An isoleucine lies on the face of a helix in the target, a DUF6966 domain-containing protein from Pseudomonas, with other aliphatic side chains beside it and charged ones farther out. The binder is a 71-residue minibinder, two helices joined by a loop. Every complex here is a computed model, and every binding outcome a prediction drawn from it rather than a measurement.

Target sequence: MTFDVENSRAIRDVASQMIILLIDGGAGEWGRTLVLQVRNLDSDPESVASNILSMYSGMGSLNDVVLSKDGKILKKENDNLDDLRERLYQLCL

Starting binder: SEEVDEIDEELKRLAEIKESFLARRAGVSIRPFYRVEGADEEDDEEVEELMLEIAEEIIEKFRKLREEEED

Modelled complex:
Amino acid sequence: MTFDVENSRAIRDVASQMIILLIDGGAGEWGRTLVLQVRNLDSDPESVASNILSMYSGMGSLNDVVLSKDGKILKKENDNLDDLRERLYQLCL
Amino acid sequence: SEEVDEIDEELKRLAEIKESFLARRAGVSIRPFYRVEGADEEDDEEVEELMLEIAEEIIEKFRKLREEEED
């Protein structure tokens, strides 16, 4: 994969929206992991993309996250997360 | 319009999230919203600052979208 400024900007934009959803929706550990990757995006974008892709594999991965708050499933936010997860995956390939 | 109403609803939600981050930073008693084993305390402060910056960036993007929809 060849990285340029526009691809890095798109990754930051999508990941930033995901971070807010994850932390607000009870998946703060994943949110923190993404914040740390966004921090490194300017200096080492290929490593960040590789690290993000690794989050999509295995049991208990980013794909298994369901957002909830106060014992309630956040339907709208989970639908938004589904879209963002797919977009982020495609951007990091 | 319905698109403006959706943007306004999202802005309200983001403002509430931002206020939650600010309350935590100001030392107001709230429950931690994350915890990572082995994480440095110094990293936690940096993460909190970055999250505030991220929330402001997203809020500004929605404010710009709202301006475009009004006209």
């Amino acid at each position: 994969m060849t990285f340029d400024v526009e691809n890095s900007r798109a990754i930051r934009d999508v990941a930033s929206q995901m971070i807010i959803l994850l932390i607000d929706g009870g998946a703060g550990e994943w949110g923190r992991t993404l914040v740390l990757q966004v921090r490194n995006l300017d200096s080492d974008p290929e490593s960040v993309a590789s690290n993000i892709l690794s989050m999509y594999s295995g049991m208990g991965s980013l794909n298994d996250v369901v957002l909830s708050k106060d014992g309630k499933i956040l339907k709208k936010e989970n639908d938004n997360l589904d879209d963002l997860r797919e977009r982020l995956y495609q951007l990091c390939l | 319009s319905e698109e403006v109403d959706e943007i306004d609803e999202e802005l309200k939600r983001l403002a509430e999230i931002k206020e939650s981050f600010l309350a935590r930073r100001a030392g107001v008693s709230i429950r931690p919203f994350y915890r990572v084993e082995g994480a440095d305390e110094e990293d936690d402060e940096e993460v909190e600052e970055l999250m505030l910056e991220i929330a402001e960036e997203i809020i500004e993007k929605f404010r710009k979208l709202r301006e475009e929809e009004e006209d």

That isoleucine is target I20. The starting binder, which has no reliable placement on the target, serves as the current lead until a mutant improves on it.

Against this baseline, E10F, L14A and D44E together raise predicted affinity greatly. The binder now settles into a defined position. On its first helix, F10 lies against target Q17, I20 and L21, and A14 just reaches I20. On its second, E44 forms a salt bridge with target R32. An aromatic ring plausibly suits that greasy patch better than a carboxylate, though the credit cannot be divided. All three replacements go into the current lead.

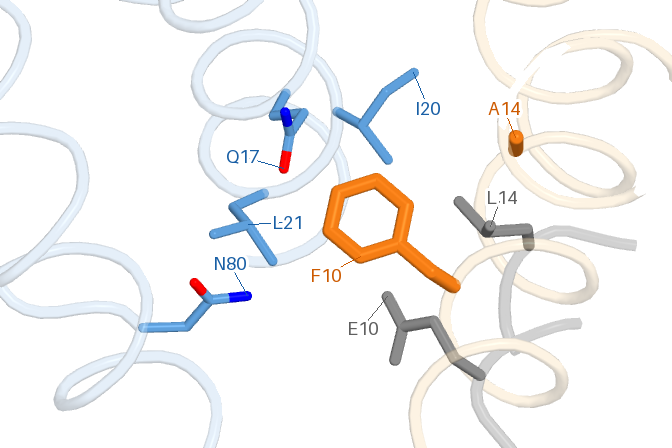
E10F and L14A, with old side chains in gray, new ones in orange, and target Q17, I20, L21 and N80 in blue. Only one of the repeated predictions is pictured each time, with dashes for its possible hydrogen bonds; a bond that most other predictions lack is treated as absent in the text.

For the E6D, L50I, I54F mutant, predicted affinity declines steeply. In the current lead, E6 only grazes target K76, while on the second helix L50 rests on target V35 and R39, and I54 on target S16 and V35. The mutant cannot be placed reliably. Reshaping those two packed side chains may spoil the fit.

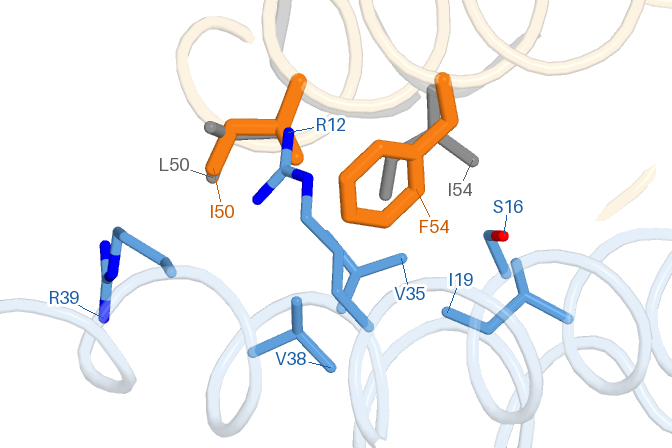
I54F and L50I with target R12, S16, I19, V35, V38 and R39.

After I58H, computed affinity is far lower. Binder I58, on the second helix, covers target S16, Q17 and I20, and with histidine there the model finds no convincing complex. A flat, polar ring is probably a poor substitute for an aliphatic group against target I20.

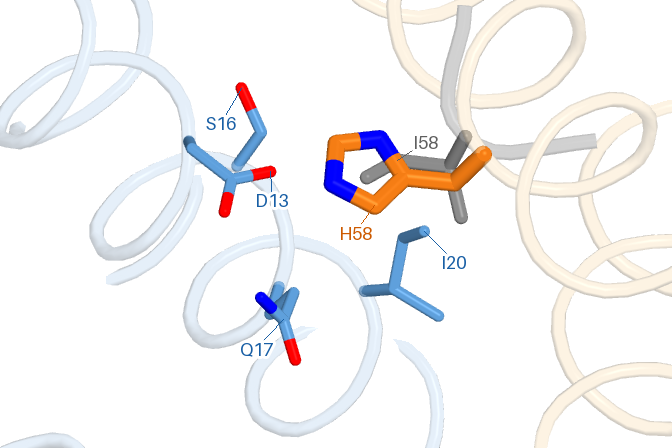
I58H with target D13, S16, Q17 and I20.

Relative to the current lead, R13I, V47I and I58H lower predicted affinity sharply. Binder R13, on the first helix, normally pairs with target D24 and E77, and V47, on the second, leans on target R32 and L36. No dependable pose survives, but I58H does that alone, so we learn little about its companions.

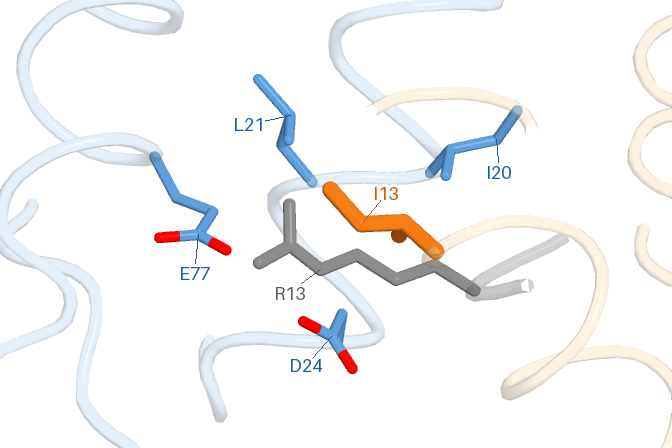
R13I with target I20, L21, D24 and E77.

For I54E with K61N, modelled affinity falls a long way. The first replacement puts a charge where the binder meets target S16 and V35, and the second removes the lysine that pairs with target D13. Either could explain why the binder loses its defined position.

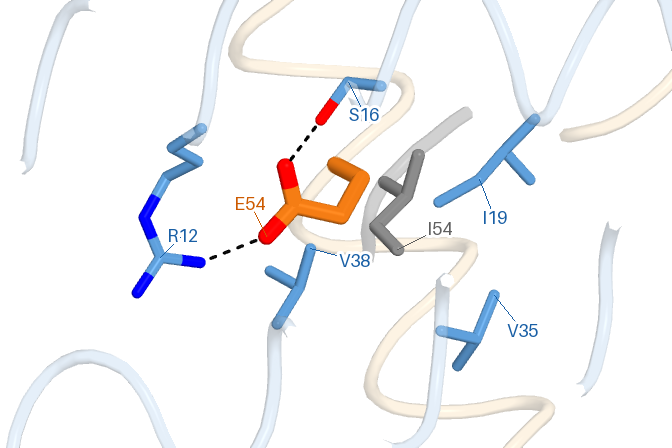
I54E with target R12, S16, I19, V35 and V38.

After F33K, R35G and E69V, predicted affinity is about the same. In the binder's loop, F33 gives up its contact with target I23, and R35 its faint touch on target E29. Binder position 69 has no lasting contact either way. The loop contacts may be dispensable, or offset by a new salt bridge from binder D43 to target R39. The current lead stays.

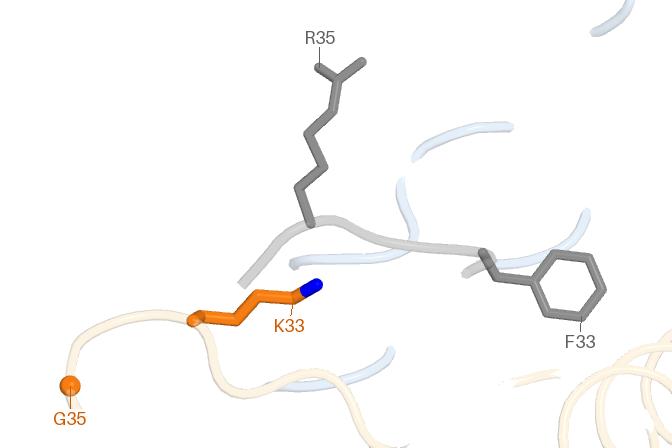
F33K and R35G, with the old binder laid onto the new pose and no target residue near enough to draw.

V36E keeps computed affinity near that of the current lead. This binder loop position trades packing against target R32 for a salt bridge with it, apparently an even exchange, and the valine is retained.

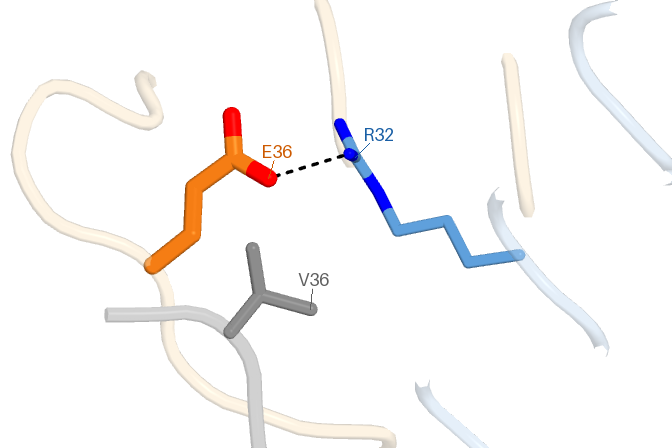
V36E with target R32.

For the A39Q, M51F mutant, predicted affinity drops heavily. Binder A39, in the loop, only brushes target R32, whereas M51, on the second helix, nestles among target I19, I23 and V35. A rigid ring may not fit where flexible methionine does, but the mutant gives no trustworthy pose in which to check, and the glutamine could contribute.

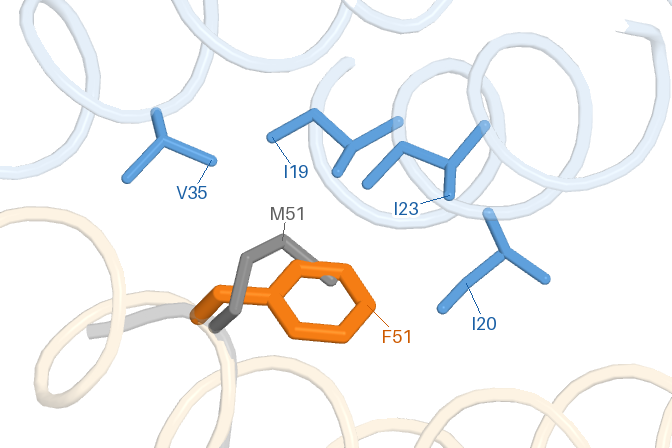
M51F with target I19, I20, I23 and V35.

After R13I alone, predicted affinity is lower. The isoleucine still touches target D24 and E77 and adds target I20, while binder E9 comes against E77. The salt bridges to both acids are gone, however, which suggests that charge is worth more here than extra packing.

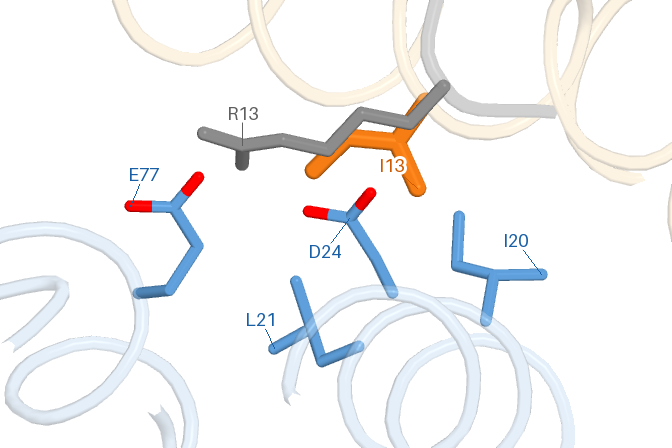
R13I beside target I20, L21, D24 and E77.

Compared with the current lead, S20I raises modelled affinity greatly. Neither serine nor isoleucine at this position on the binder's first helix holds a contact with the target, although binder Y34 now meets target I23. The contacts do not really explain so large a gain; perhaps the helix or loop is better supported. S20I is carried forward.

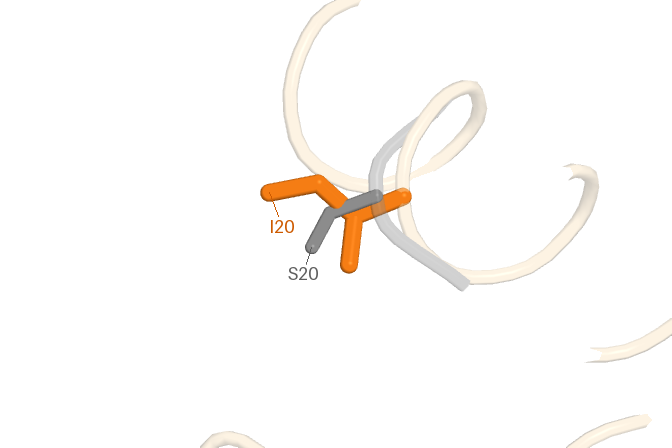
Binder S20I, with no target residue near enough to draw.

For E16R with F21L, predicted affinity improves. On the first helix, E16 pairs with target K69 but sits close to the like charge of target D24. Arginine reverses this, bridging to D24 while lying near K69. Binder position 21 has no persistent contact before or after. Elsewhere, binder R13 gains target L21 and M51 gains target R32, while Y34 and E46 stop packing against target I23 and R39, respectively. D24 may be the more useful partner, but E16R is not tested alone. Both replacements join the current lead.

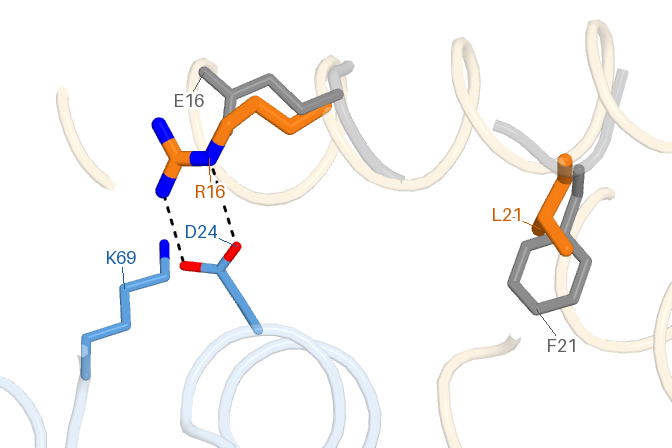
E16R and F21L with target D24 and K69.

After D40S, V47T and I58H, computed affinity is much lower. Binder loop position 40 stays out of contact, and T47 skims target R32, V35 and L36 as valine does. H58 hydrogen-bonds to target D13 but lets go of Q17, while binder F10 and K61 lose their packing on target L21 and D13. The histidine is the likeliest cause.

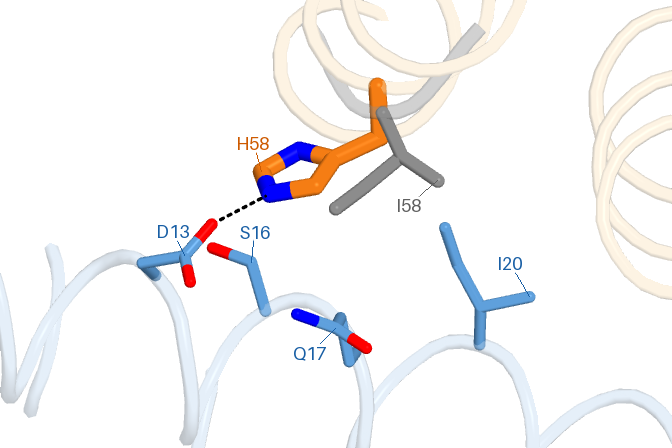
I58H beside target D13, S16, Q17 and I20.

E45A and D71S leave predicted affinity about at baseline. Neither position, on the binder's second helix and at its tail, engages the target before or after, and the replacements are not kept.

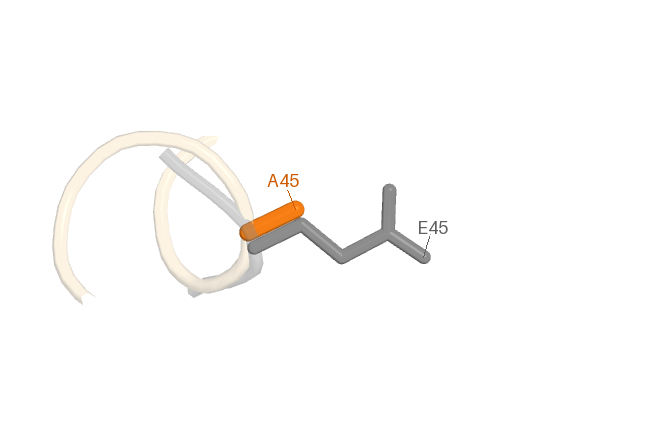
E45A, with no target residue near enough to draw.

For the E48D, I58H mutant, modelled affinity declines sharply. Binder position 48, on the second helix, stays clear of the target with either acid. H58 keeps target S16 and I20 but loses Q17, and binder K61 no longer lies against target D13, again pointing to the histidine.

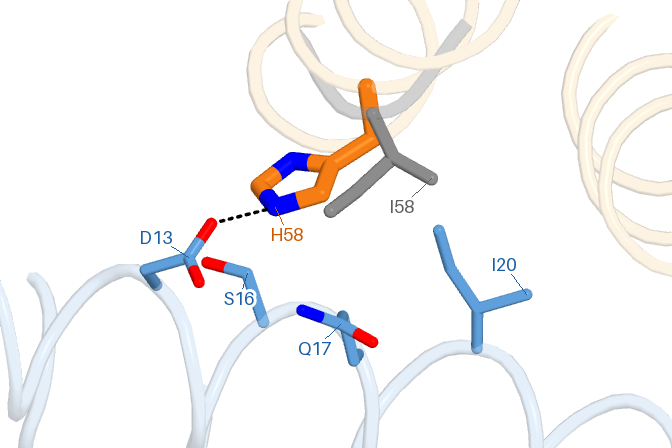
I58H and nearby target D13, S16, Q17 and I20.

After I17A, predicted affinity is lower. This first-helix position touches target I20 and I23 with either side chain, but a methyl group presumably covers them less well. Binder R13 also stops packing on target D24 as R16 moves against it. New salt bridges from binder E9 to target K76 and from R16 to target E77 do not make up the difference.

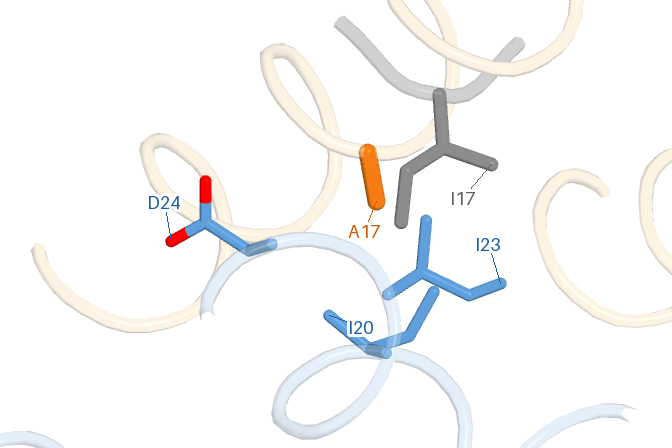
I17A with target I20, I23 and D24.

Set against the current lead, I17A with V47T lowers computed affinity. A17 still meets target I20 and I23, and T47 settles onto target R32. The binder's own I20 now reaches target I23, but its F33 leaves that residue, and its R13 loses packing on target L21 and D24. The threonine evidently does not rescue the alanine.

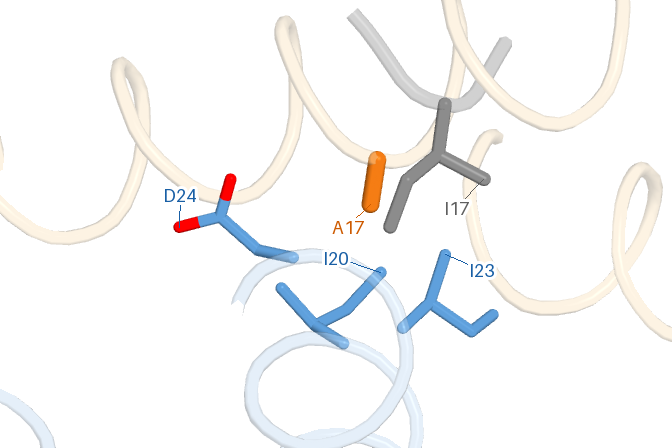
I17A beside target I20, I23 and D24.

For I17A with A55V, predicted affinity declines. On the second helix, V55 rests against target I20, which alanine hardly reaches, and binder I20 and L21 close in on target I23. Meanwhile binder F10 and R13 both lose target L21. Bulk added from the other helix seems not to substitute for I17.

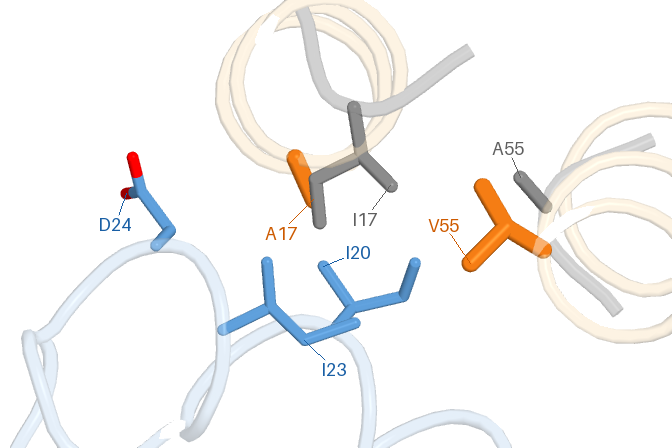
I17A and A55V with target I20, I23 and D24.

After V47T and I58H, modelled affinity is far lower. T47 lies against target V35. H58 hydrogen-bonds to target D13 and keeps S16, but loses Q17 and I20, and binder F10 and K61 again lose packing on target L21 and D13. The hydrogen bond looks like poor compensation.

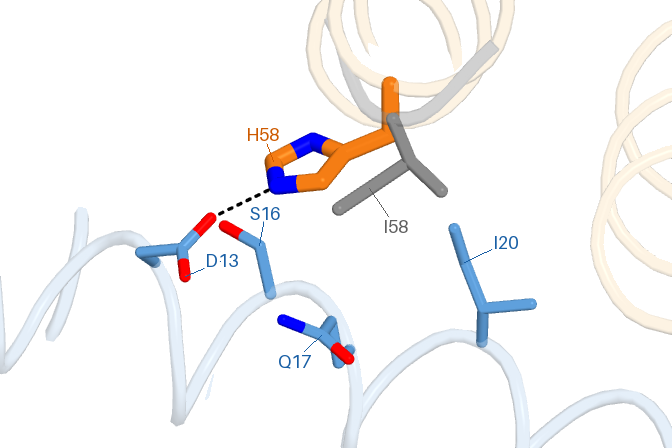
I58H with neighbouring target D13, S16, Q17 and I20.

Made alone in the current lead, I58H lowers predicted affinity. Of target S16, Q17 and I20, histidine retains only S16. Binder E57 loses its salt bridge to target R12, and F10 and K61 their packing on target L21 and D13. The penalty is milder than in the earlier background, but suggests that I58 helps seat both helices.

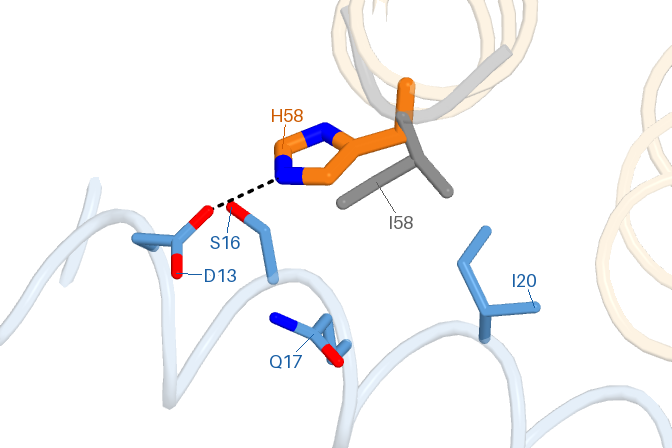
I58H alongside target D13, S16, Q17 and I20.

The best design overall carries E10F, L14A, E16R, S20I, F21L and D44E. It is predicted to bind far better than the start, with a confidently modelled interface.

Final binder: SEEVDEIDEFLKRAARIKEILLARRAGVSIRPFYRVEGADEEDEEEVEELMLEIAEEIIEKFRKLREEEED

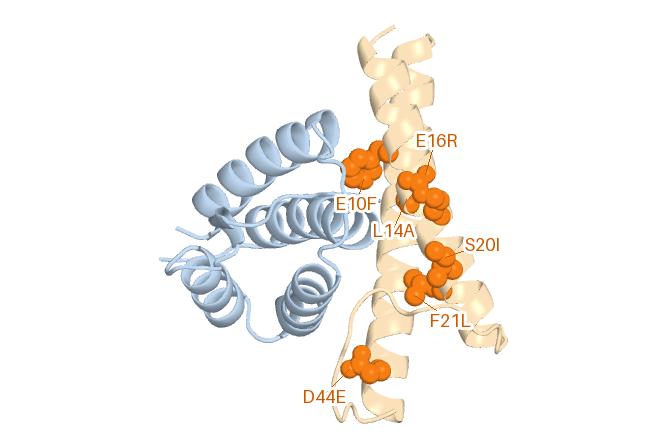
The whole final complex, with the target pale blue, the binder pale orange and side chains that differ from the start as orange spheres.

The predictions favor a binder that covers target I20 and its neighbours with nonpolar side chains from both helices. The first helix supplies an aromatic F10, a small A14 and a full-sized aliphatic I17. The second supplies I58, with L50, M51 and I54 extending the cover over target I19, I23 and V35, and F62 resting on target Q17. Single replacements support isoleucine at binder positions 17 and 58, and also at 20, where the benefit appears indirect.

Around this core, the models favor complementary charges: binder R13 and R16 toward target E77 and D24, K61 toward target D13, and E44, E46 and E57 toward target R32, R39 and R12. Of these, only R13 is tested alone. Binder positions 33, 35, 36, 45, 69 and 71 tolerate the changes tried. The predictions argue against histidine at 58, alanine at 17 and trading the charge at 13 for isoleucine. Less certainly, since these come in combinations, they also disfavor an aromatic ring at 51 or 54 and an acid at 54.